# Antibody mutations against a nucleotidyltransferase-like protein from Bacillales

Target sequence: MKNWSEVREELTRLRDLPRFEKMTETAAILTEQLEAHGITPIVVGGLSVEIYTLQAYTTQDIDFVMDGRHIADEILTAIGFIRKGKDWWHPDLLVSVEIPDHILAGDPSKITTVPVGMKKINVIGIEDLILDRLRAAVHWRSQEDREWGYRLLQLHHDQLDLTYISKQLQTKTEEKEWTTWINE

Starting Fv, with heavy chain (HC) and light chain (LC) each numbered sequentially: VH: QVQLQQSGPEDVKPGASVKISCKASGYPILSVYIIWNWVKQSPGKGLEWLAHITGLGIIHYNPSLKSRATLTVDKSSSTVYLELRSLTSEDSSVYYCARRRPEPSENSPNYWGQGTTVTVSS VL: DIVMTQTPSSLPVSLGDQASISCRSSQSLLNPVGENFLEWYLQKPGQSPKLLIYKASNRASGVPDRFSGSGSGTDFTLKISRVEAEDLGIYYCFQSFLPPYTFGAGTKLELK

Structure prediction before any mutation:
């Protein structure tokens, strides 16, 4: 297991990478450290959208769903992140880490492992990501999330478990929105 | 530096199949940062995107292939393949593989293979 | 499918001329953060295509500054400020926004 000085050096080497690579490599380093402590972080939110849209989406935040927020705080502060309210900020990398929930809204069996060099990240399954964007489009009236949810559907249609998505819809408004997406 | 070496020219009859290879030397073939593409160019015509595989292993095909194509990857040999079935004279073309990054840089540029000529003649 | 309409199909020039090539897409190529998924390529006879411009306006490494890309959404332009002999060939625009990805029909830049 690497000591904190070695992990800080690894992070420092990312400073001048292009943004998506810097974000993704940072998430992989954090995943390695968290898994060494028995915690499996799951990438959700904007970075997961960026991964599944082939870098067409852009974010500065790494959103993890995970248990063990206290352990994450110890690791993140030890390797150069500064606590900013409920989140963490790395002043040299210009990267935020957020833990919006400890329970995945989705099926753990659909989590996708994405290789990042010799490391990896665990990413929310594409169906659950589409559901997340659909719910934001409907319940928060987010036009941006509607557009990106629909784009994820277009890009991944042939690989989606459409029956699973249909079964996860909880309201008539969600069902109507989904019907609109699949008939376009 | 990454080099893309494609298989040699193919001379085949209508109805046959071909399997074109694209070997990447020196680096892992799949990466979250990289998209592998196949592009067709017929004599006197422009470029046509045919298919890609993403770093997640997701494959998209151009509908113009009418389900006659299969893209595969052999990680152990760092080779991407495009198989084309039920060939006609309209498939006579040069076929390129390309390793593409959406934001290329000096240290991570885009690469193209040299092209593979397929000739379908009766 | 996103249709890419490229004009002109042939562009005769003298060396030293300014050249301008237009590309229009049937749908916007703009993402929510203002990036356009439009590329420009040059292909010389017997060669593979070479990337000139990515995201509508960024020159690829090693591309001379006489090449510039502009435009947004559905209308894009490639300009060459002073055409040199090495610039002759066929230029293609390409959208990488939504599969199936599509090229324009090409513009042949050739000597008068």
């Amino acid at each position: 297991m690497k000591n904190w000085s070695e992990v800080r050096e690894e992070l420092t080497r990312l400073r001048d990478l292009p943004r998506f690579e810097k974000m993704t490599e940072t998430a992989a380093i954090l995943t390695e450290q968290l898994e060494a402590h028995g915690i499996t972080p799951i990438v959700v939110g904007g970075l997961s959208v960026e991964i599944y849209t082939l870098q067409a989406y852009t974010t500065q935040d790494i959103d993890f769903v995970m248990d063990g927020r206290h352990i994450a705080d110890e690791i993140l502060t030890a390797i150069g992140f500064i606590r900013k309210g409920k989140d963490w900020w790395h002043p040299d990398l210009l990267v935020s880490v957020e833990i919006p929930d400890h329970i995945l809204a989705g099926d753990p069996s659909k989590i996708t492992t994405v290789p990042v060099g010799m490391k990896k990240i665990n990413v929310i399954g594409i169906e659950d990501l589409i559901l997340d964007r659909l719910r934001a489009a409907v319940h928060w009236r987010s036009q941006e999330d509607r557009e990106w949810g629909y784009r994820l559907l277009q890009l991944h249609h042939d690989q989606l478990d459409l029956t699973y998505i249909s079964k996860q819809l909880q309201t008539k408004t969600e069902e109507k929105e989904w019907t609109t997406w699949i008939n376009e | 530096q990454v080099q893309l070496q494609q298989s040699g020219p193919e001379d085949v009859k209508p109805g046959a199949s071909v399997k074109i290879s694209c070997k990447a030397s020196g680096y892992p073939i799949l990466s979250v940062y990289i998209i592998w593409n196949w592009v067709k160019q017929s004599p006197g015509k422009g470029l046509e995107w045919l298919a890609h595989i993403t770093g997640l292993g997701i494959i998209h095909y151009n509908p113009s292939l009418k389900s006659r194509a299969t893209l595969t990857v052999d990680k152990s040999s760092s080779t991407v393949y495009l198989e084309l079935r039920s060939l006609t004279s309209e498939d006579s073309s040069v076929y390129y593989c390309a390793r593409r990054r959406p934001e290329p840089s000096e240290n991570s540029p885009n690469y193209w293979g040299q092209g593979t000529t397929v000739t379908v003649s009766s | 499918d996103i249709v890419m309409t490229q004009t002109p199909s042939s562009l005769p020039v003298s060396l030293g001329d300014q050249a301008s090539i237009s590309c229009r897409s049937s749908q916007s190529l703009l993402n929510p953060v203002g990036e356009n998924f439009l590329e420009w390529y040059l292909q010389k006879p017997g060669q593979s295509p070479k990337l000139l411009i990515y995201k509508a306006s960024n020159r690829a490494s090693g591309v001379p500054d006489r090449f510039s890309g502009s435009g947004s959404g559905t209308d894009f332009t490639l300009k060459i400020s002073r055409v040199e002999a090495e610039d002759l060939g066929i230029y293609y625009c390409f959208q990488s926004f939504l599969p199936p990805y599509t090229f324009g029909a090409g513009t042949k830049l050739e000597l008068k």

All structures and outcomes here came from computational prediction, and none was measured.

## Trial 1: LC Val33Ala

LC Val33, in CDR-L1, rested against Thr58 in a target loop. The calculation favored shortening it to alanine, and this variant became the parent, the design on which the next mutation was made.

Alanine still touched Thr58, so the contacts did not explain the gain. A methyl group may simply have fitted more easily beside the loop.

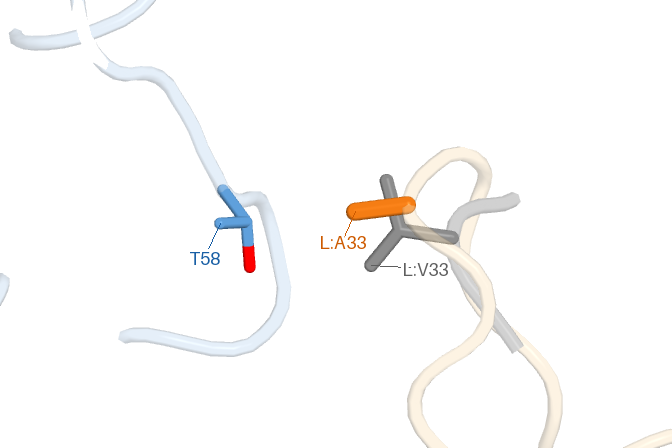
LC Val33Ala beside target Thr58, with the old side chain in gray, the new one in orange and the target in blue. Here and below, any dashes link polar atoms that lie close in one sampled model; the text goes by what most predictions agree on, which may be fewer bonds.

## Trial 2: HC Val32Ile

HC Val32, in CDR-H1, lay against Val114 on a target strand. The isoleucine variant outperformed the parent in silico and replaced it.

Isoleucine kept that contact and also reached Phe20 and Ile51 on the target's helices. Its extra carbon probably filled this hydrophobic patch better while preserving valine's compact, branched shape.

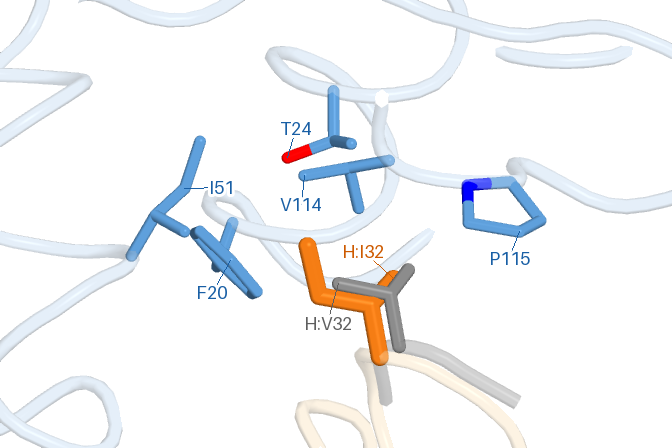
HC Val32Ile among target Phe20, Thr24, Ile51, Val114 and Pro115.

## Trial 3: HC Arg101Pro + LC Pro32Leu

HC Arg101, in CDR-H3, formed a salt bridge with target Glu21, while LC Pro32, in CDR-L1, sat against Glu144 and Trp148 on a target helix. By the model, the double mutant was far less likely to bind, and the parent stayed.

The prediction gave no reliable complex to inspect. Proline could not supply arginine's charge, and adding or removing a proline can reshape a loop, so either mutation could have been responsible.

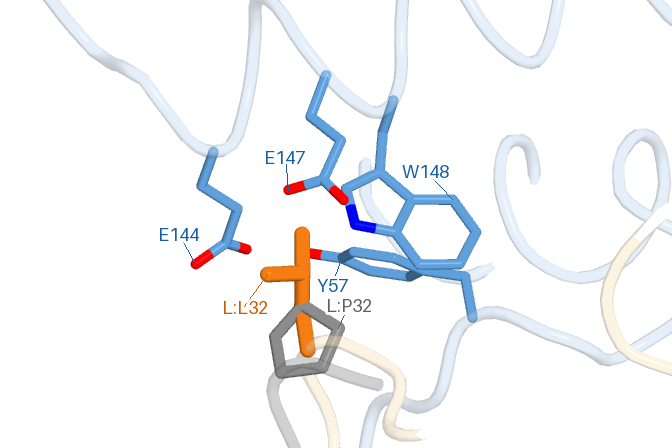
LC Pro32Leu, laid onto the parent's pose, near target Tyr57, Glu144, Glu147 and Trp148.

## Trial 4: HC Arg101Gln

HC Arg101, the partner of target Glu21, was next changed alone. The glutamine variant was predicted to bind more weakly and was dropped.

Glutamine made no stable contact with the target. It is polar but shorter and uncharged, which suggested that the helical glutamate was best met by a long, positive side chain.

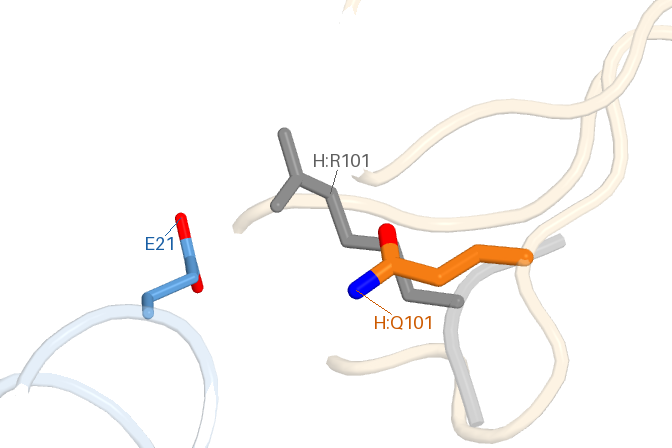
HC Arg101Gln and target Glu21.

## Trial 5: HC Glu103Pro + LC Tyr101Lys

In the parent, HC Glu103 of CDR-H3 touched target Pro18, and LC Tyr101 of CDR-L3 only grazed target Leu54. This pair underperformed in silico and was not kept.

The new proline lay against target Gln55, and neighboring HC Pro102 picked up Leu54. The lysine found no lasting partner, and LC Pro32 lost target Glu144. A charge may have been unwelcome near the leucine, or the proline may have shifted CDR-H3; the trial could not separate these explanations.

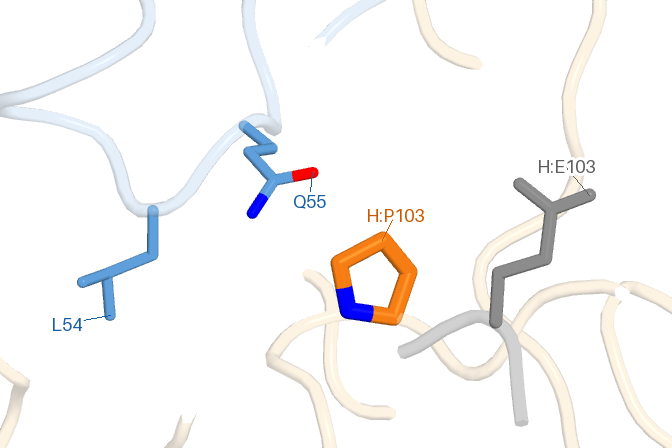
HC Glu103Pro near target Leu54 and Gln55, with the parent laid onto the variant's pose.

## Trial 6: LC Asn31His

LC Asn31, in CDR-L1, hydrogen-bonded to target Thr58 and the backbone of target Ala56. Histidine was strongly disfavored by the calculation, leaving the parent unchanged.

The ring instead met target Glu147, Trp148 and Arg151, hydrogen-bonding to the arginine. Despite some new packing elsewhere, LC Ala33 and LC Glu35 both lost target Thr58, and HC Glu103 lost Pro18. Asparagine's small amide had probably anchored CDR-L1 to the target loop in a way the bulkier ring could not.

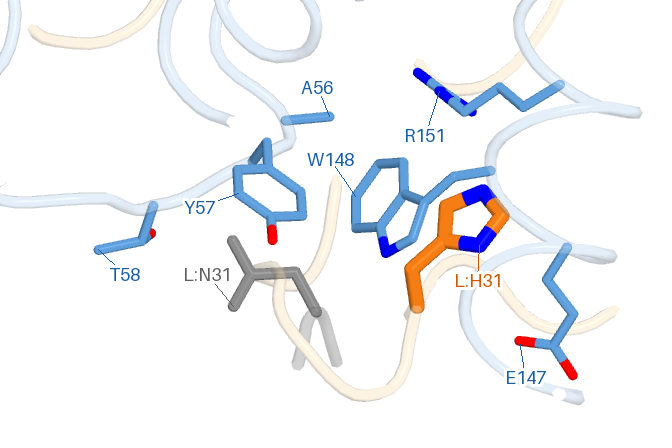
LC Asn31His with target Ala56, Tyr57, Thr58, Glu147, Trp148 and Arg151.

## Trial 7: HC Tyr33Phe

HC Tyr33, in CDR-H1, spanned the target's helical residues Phe20, Glu21, Thr24 and Glu25, and hydrogen-bonded to Glu25. Removing its hydroxyl left predicted binding essentially unchanged, so the parent retained tyrosine.

Phenylalanine lost the hydrogen bond but kept the packing and added target Val116. The ring seemed to matter more than the hydroxyl, although the new contact may have offset a small loss.

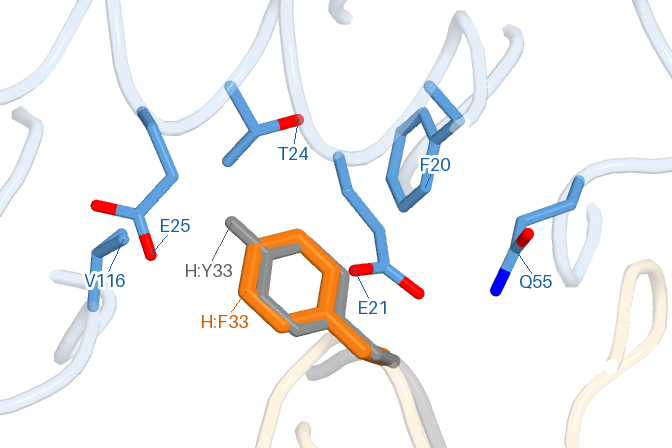
HC Tyr33Phe with target Phe20, Glu21, Thr24, Glu25, Gln55 and Val116.

## Trial 8: HC Ile32Trp + LC Pro32Arg

HC Ile32 nestled against target Phe20, Ile51 and Val114, and LC Pro32 against target Glu144 and Trp148. With both mutated, the design fell far behind the parent in silico and was discarded.

No dependable binding arrangement emerged. Tryptophan might have crowded the hydrophobic patch, or arginine might have loosened CDR-L1, but neither could be singled out here.

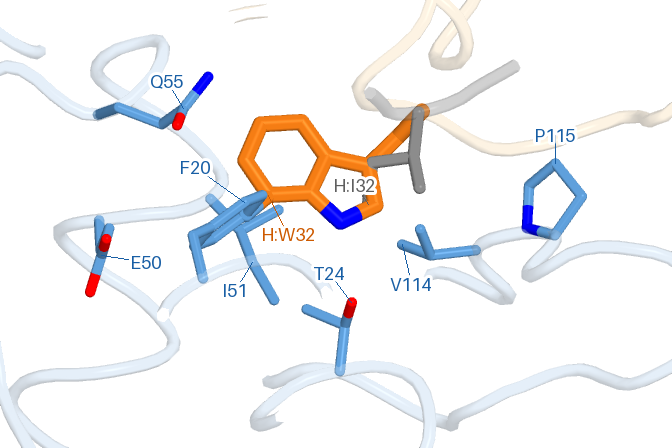
HC Ile32Trp near target Phe20, Thr24, Ile51, Val114 and Pro115.

## Trial 9: HC Tyr33Thr

HC Tyr33 covered the target helix from Phe20 to Glu25. With threonine in its place, the design was predicted to bind much more weakly, and the mutation was not carried forward.

Threonine reached only Phe20 and Glu21, and HC His60 lost its packing against target Leu155. Since phenylalanine had been tolerated, the likely cause was the missing ring, for which a short hydroxyl-bearing side chain was no substitute.

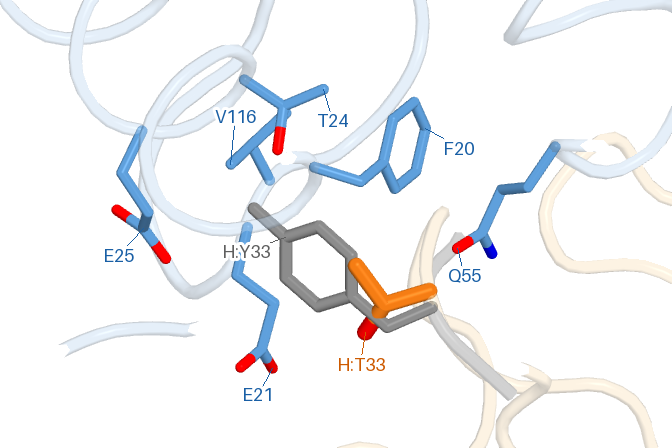
HC Tyr33Thr alongside target Phe20, Glu21, Thr24 and Glu25.

## Trial 10: LC Pro99Leu + LC Tyr101Trp

Within CDR-L3, LC Pro99 leaned on Leu155 in a target helix, and LC Tyr101 brushed Leu54 in a target loop. The model judged the double mutant more likely to bind, making it the new parent.

Leucine kept the Leu155 contact, and tryptophan settled against Leu54. HC Ile35 and HC His52 also closed onto Leu54, while HC Leu56 lost target Ile51. Fuller burial of Leu54 by both chains was a plausible reason, though neither mutation was tested alone.

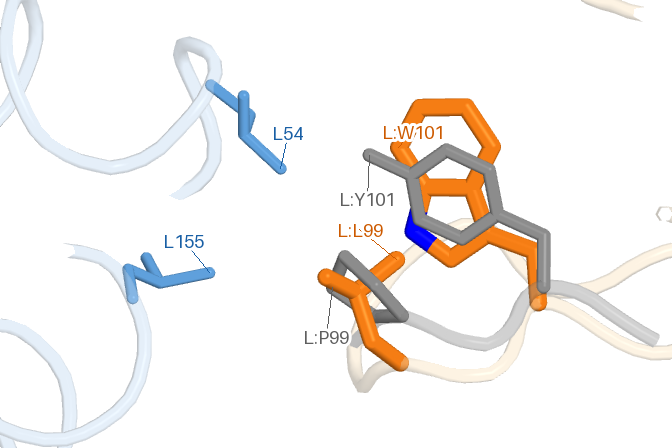
LC Pro99Leu + LC Tyr101Trp with target Leu54 and Leu155.

## Trial 11: HC Tyr33His

In this parent, HC Tyr33 retained its helix contacts and its hydrogen bond to target Glu25, and its backbone bonded to target Gln55. The calculation disfavored histidine, so tyrosine remained.

Histidine preserved the backbone bond and the packing on Phe20 and Glu21, and it hydrogen-bonded to Thr24, but it no longer reached Glu25. Its smaller, more polar ring probably covered the helix less well than tyrosine or phenylalanine.

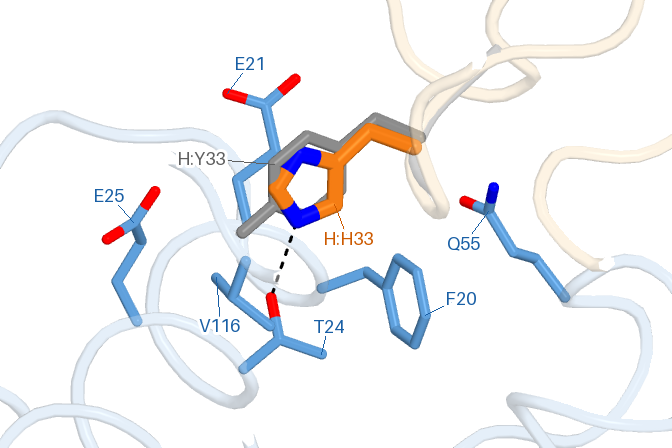
HC Tyr33His next to target Phe20, Glu21, Thr24, Glu25 and Gln55.

## Trial 12: HC Ile32Arg

HC Ile32 now touched target Phe20 and Val114. Arginine made the design much less likely to bind, by the model, and was set aside.

The variant could not be placed on the target with confidence. A long, charged side chain was presumably costly to bury among these nonpolar residues.

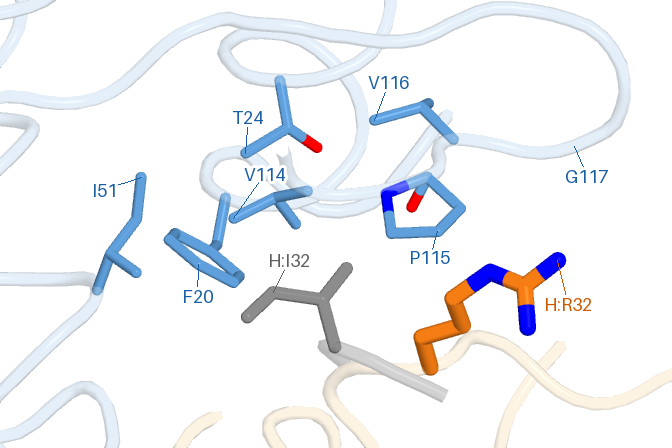
HC Ile32Arg near target Phe20, Thr24, Ile51, Val114 and Val116.

## Trial 13: HC Ile32Trp

HC Ile32, resting on target Phe20 and Val114, was changed to tryptophan with no accompanying mutation. The variant underperformed by a wide margin in silico, and the parent was kept.

Tryptophan touched target Phe20, Thr24, Ile51, Val114 and Val116, and hydrogen-bonded to the backbone of Pro115. Broader contact therefore did not guarantee a better design. The rigid indole was perhaps too large to fit without strain, and it may have contributed to the result of trial 8.

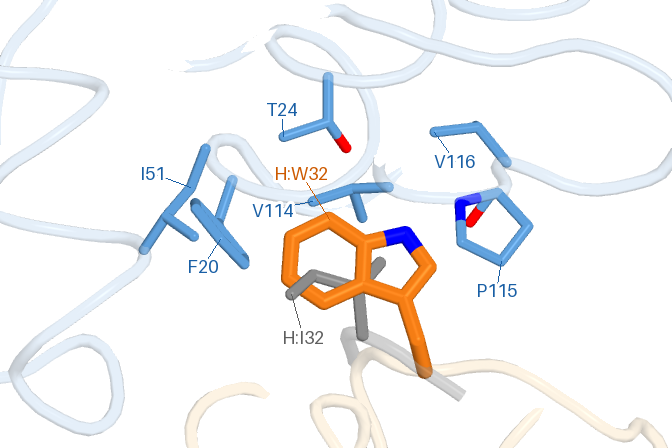
HC Ile32Trp with target Phe20, Thr24, Ile51, Val114, Pro115 and Val116.

## Trial 14: LC Phe97Val

LC Phe97, in CDR-L3, packed against target Ala56, Trp148 and Arg151, with a backbone hydrogen bond to the arginine. Weaker binding was predicted for valine, which was not adopted.

The backbone bond survived, but the side-chain packing vanished, and HC His52 lost target Leu54. Valine was probably too short to bridge the target's loop and helix as the ring had.

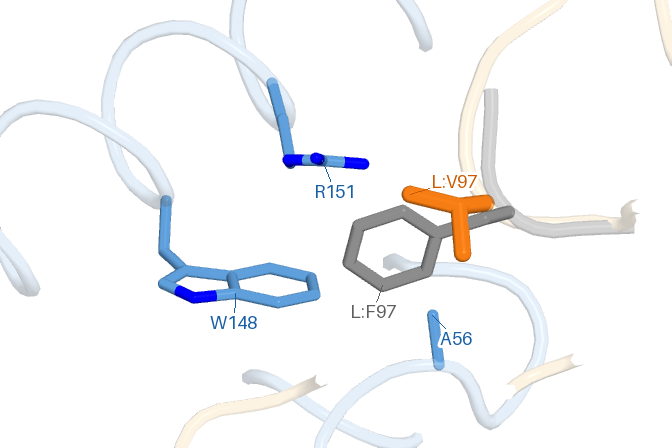
LC Phe97Val with target Ala56, Trp148 and Arg151.

## The resulting design

The best design came from trial 10 and carried HC Val32Ile + LC Val33Ala + LC Pro99Leu + LC Tyr101Trp. It far outperformed the starting antibody in silico, and its interface was predicted with confidence.

Final sequence: VH: QVQLQQSGPEDVKPGASVKISCKASGYPILSIYIIWNWVKQSPGKGLEWLAHITGLGIIHYNPSLKSRATLTVDKSSSTVYLELRSLTSEDSSVYYCARRRPEPSENSPNYWGQGTTVTVSS VL: DIVMTQTPSSLPVSLGDQASISCRSSQSLLNPAGENFLEWYLQKPGQSPKLLIYKASNRASGVPDRFSGSGSGTDFTLKISRVEAEDLGIYYCFQSFLLPWTFGAGTKLELK

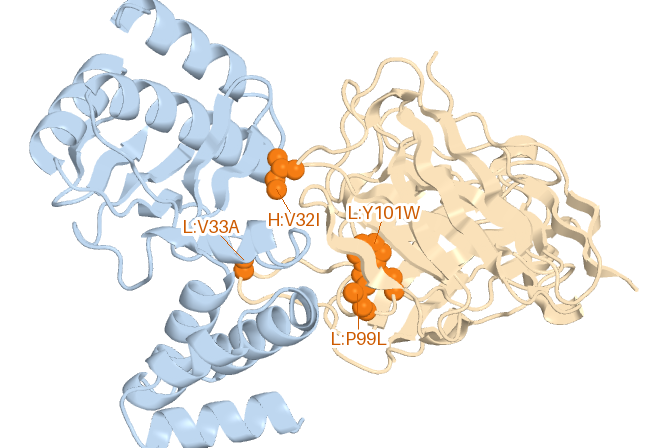
The whole final complex, with the target in pale blue, the antibody in pale orange and side chains that differ from the start as orange spheres.

## What this target wanted from a binder

The predictions favored hydrophobic side chains matched in size to each site. At HC 32, facing target Phe20 and Val114, isoleucine did best. The target helix from Phe20 to Glu25 called for tyrosine or phenylalanine at HC 33, and target Trp148 and Arg151 for the ring of LC Phe97. LC Leu99 and LC Trp101, against target Leu155 and Leu54, were favored as a pair.

The model also preferred to keep the HC Arg101 salt bridge to target Glu21 and the hydrogen bonds from LC Asn31 to target Ala56 and Thr58, with a small alanine nearby at LC 33.

The predictions argued against charge or great bulk at HC 32, smaller side chains at HC 33 and LC 97, loss of the charge at HC 101, and histidine at LC 31. Replacing LC Pro32 warranted caution, since both variants that did so were strongly disfavored, but it was never changed alone.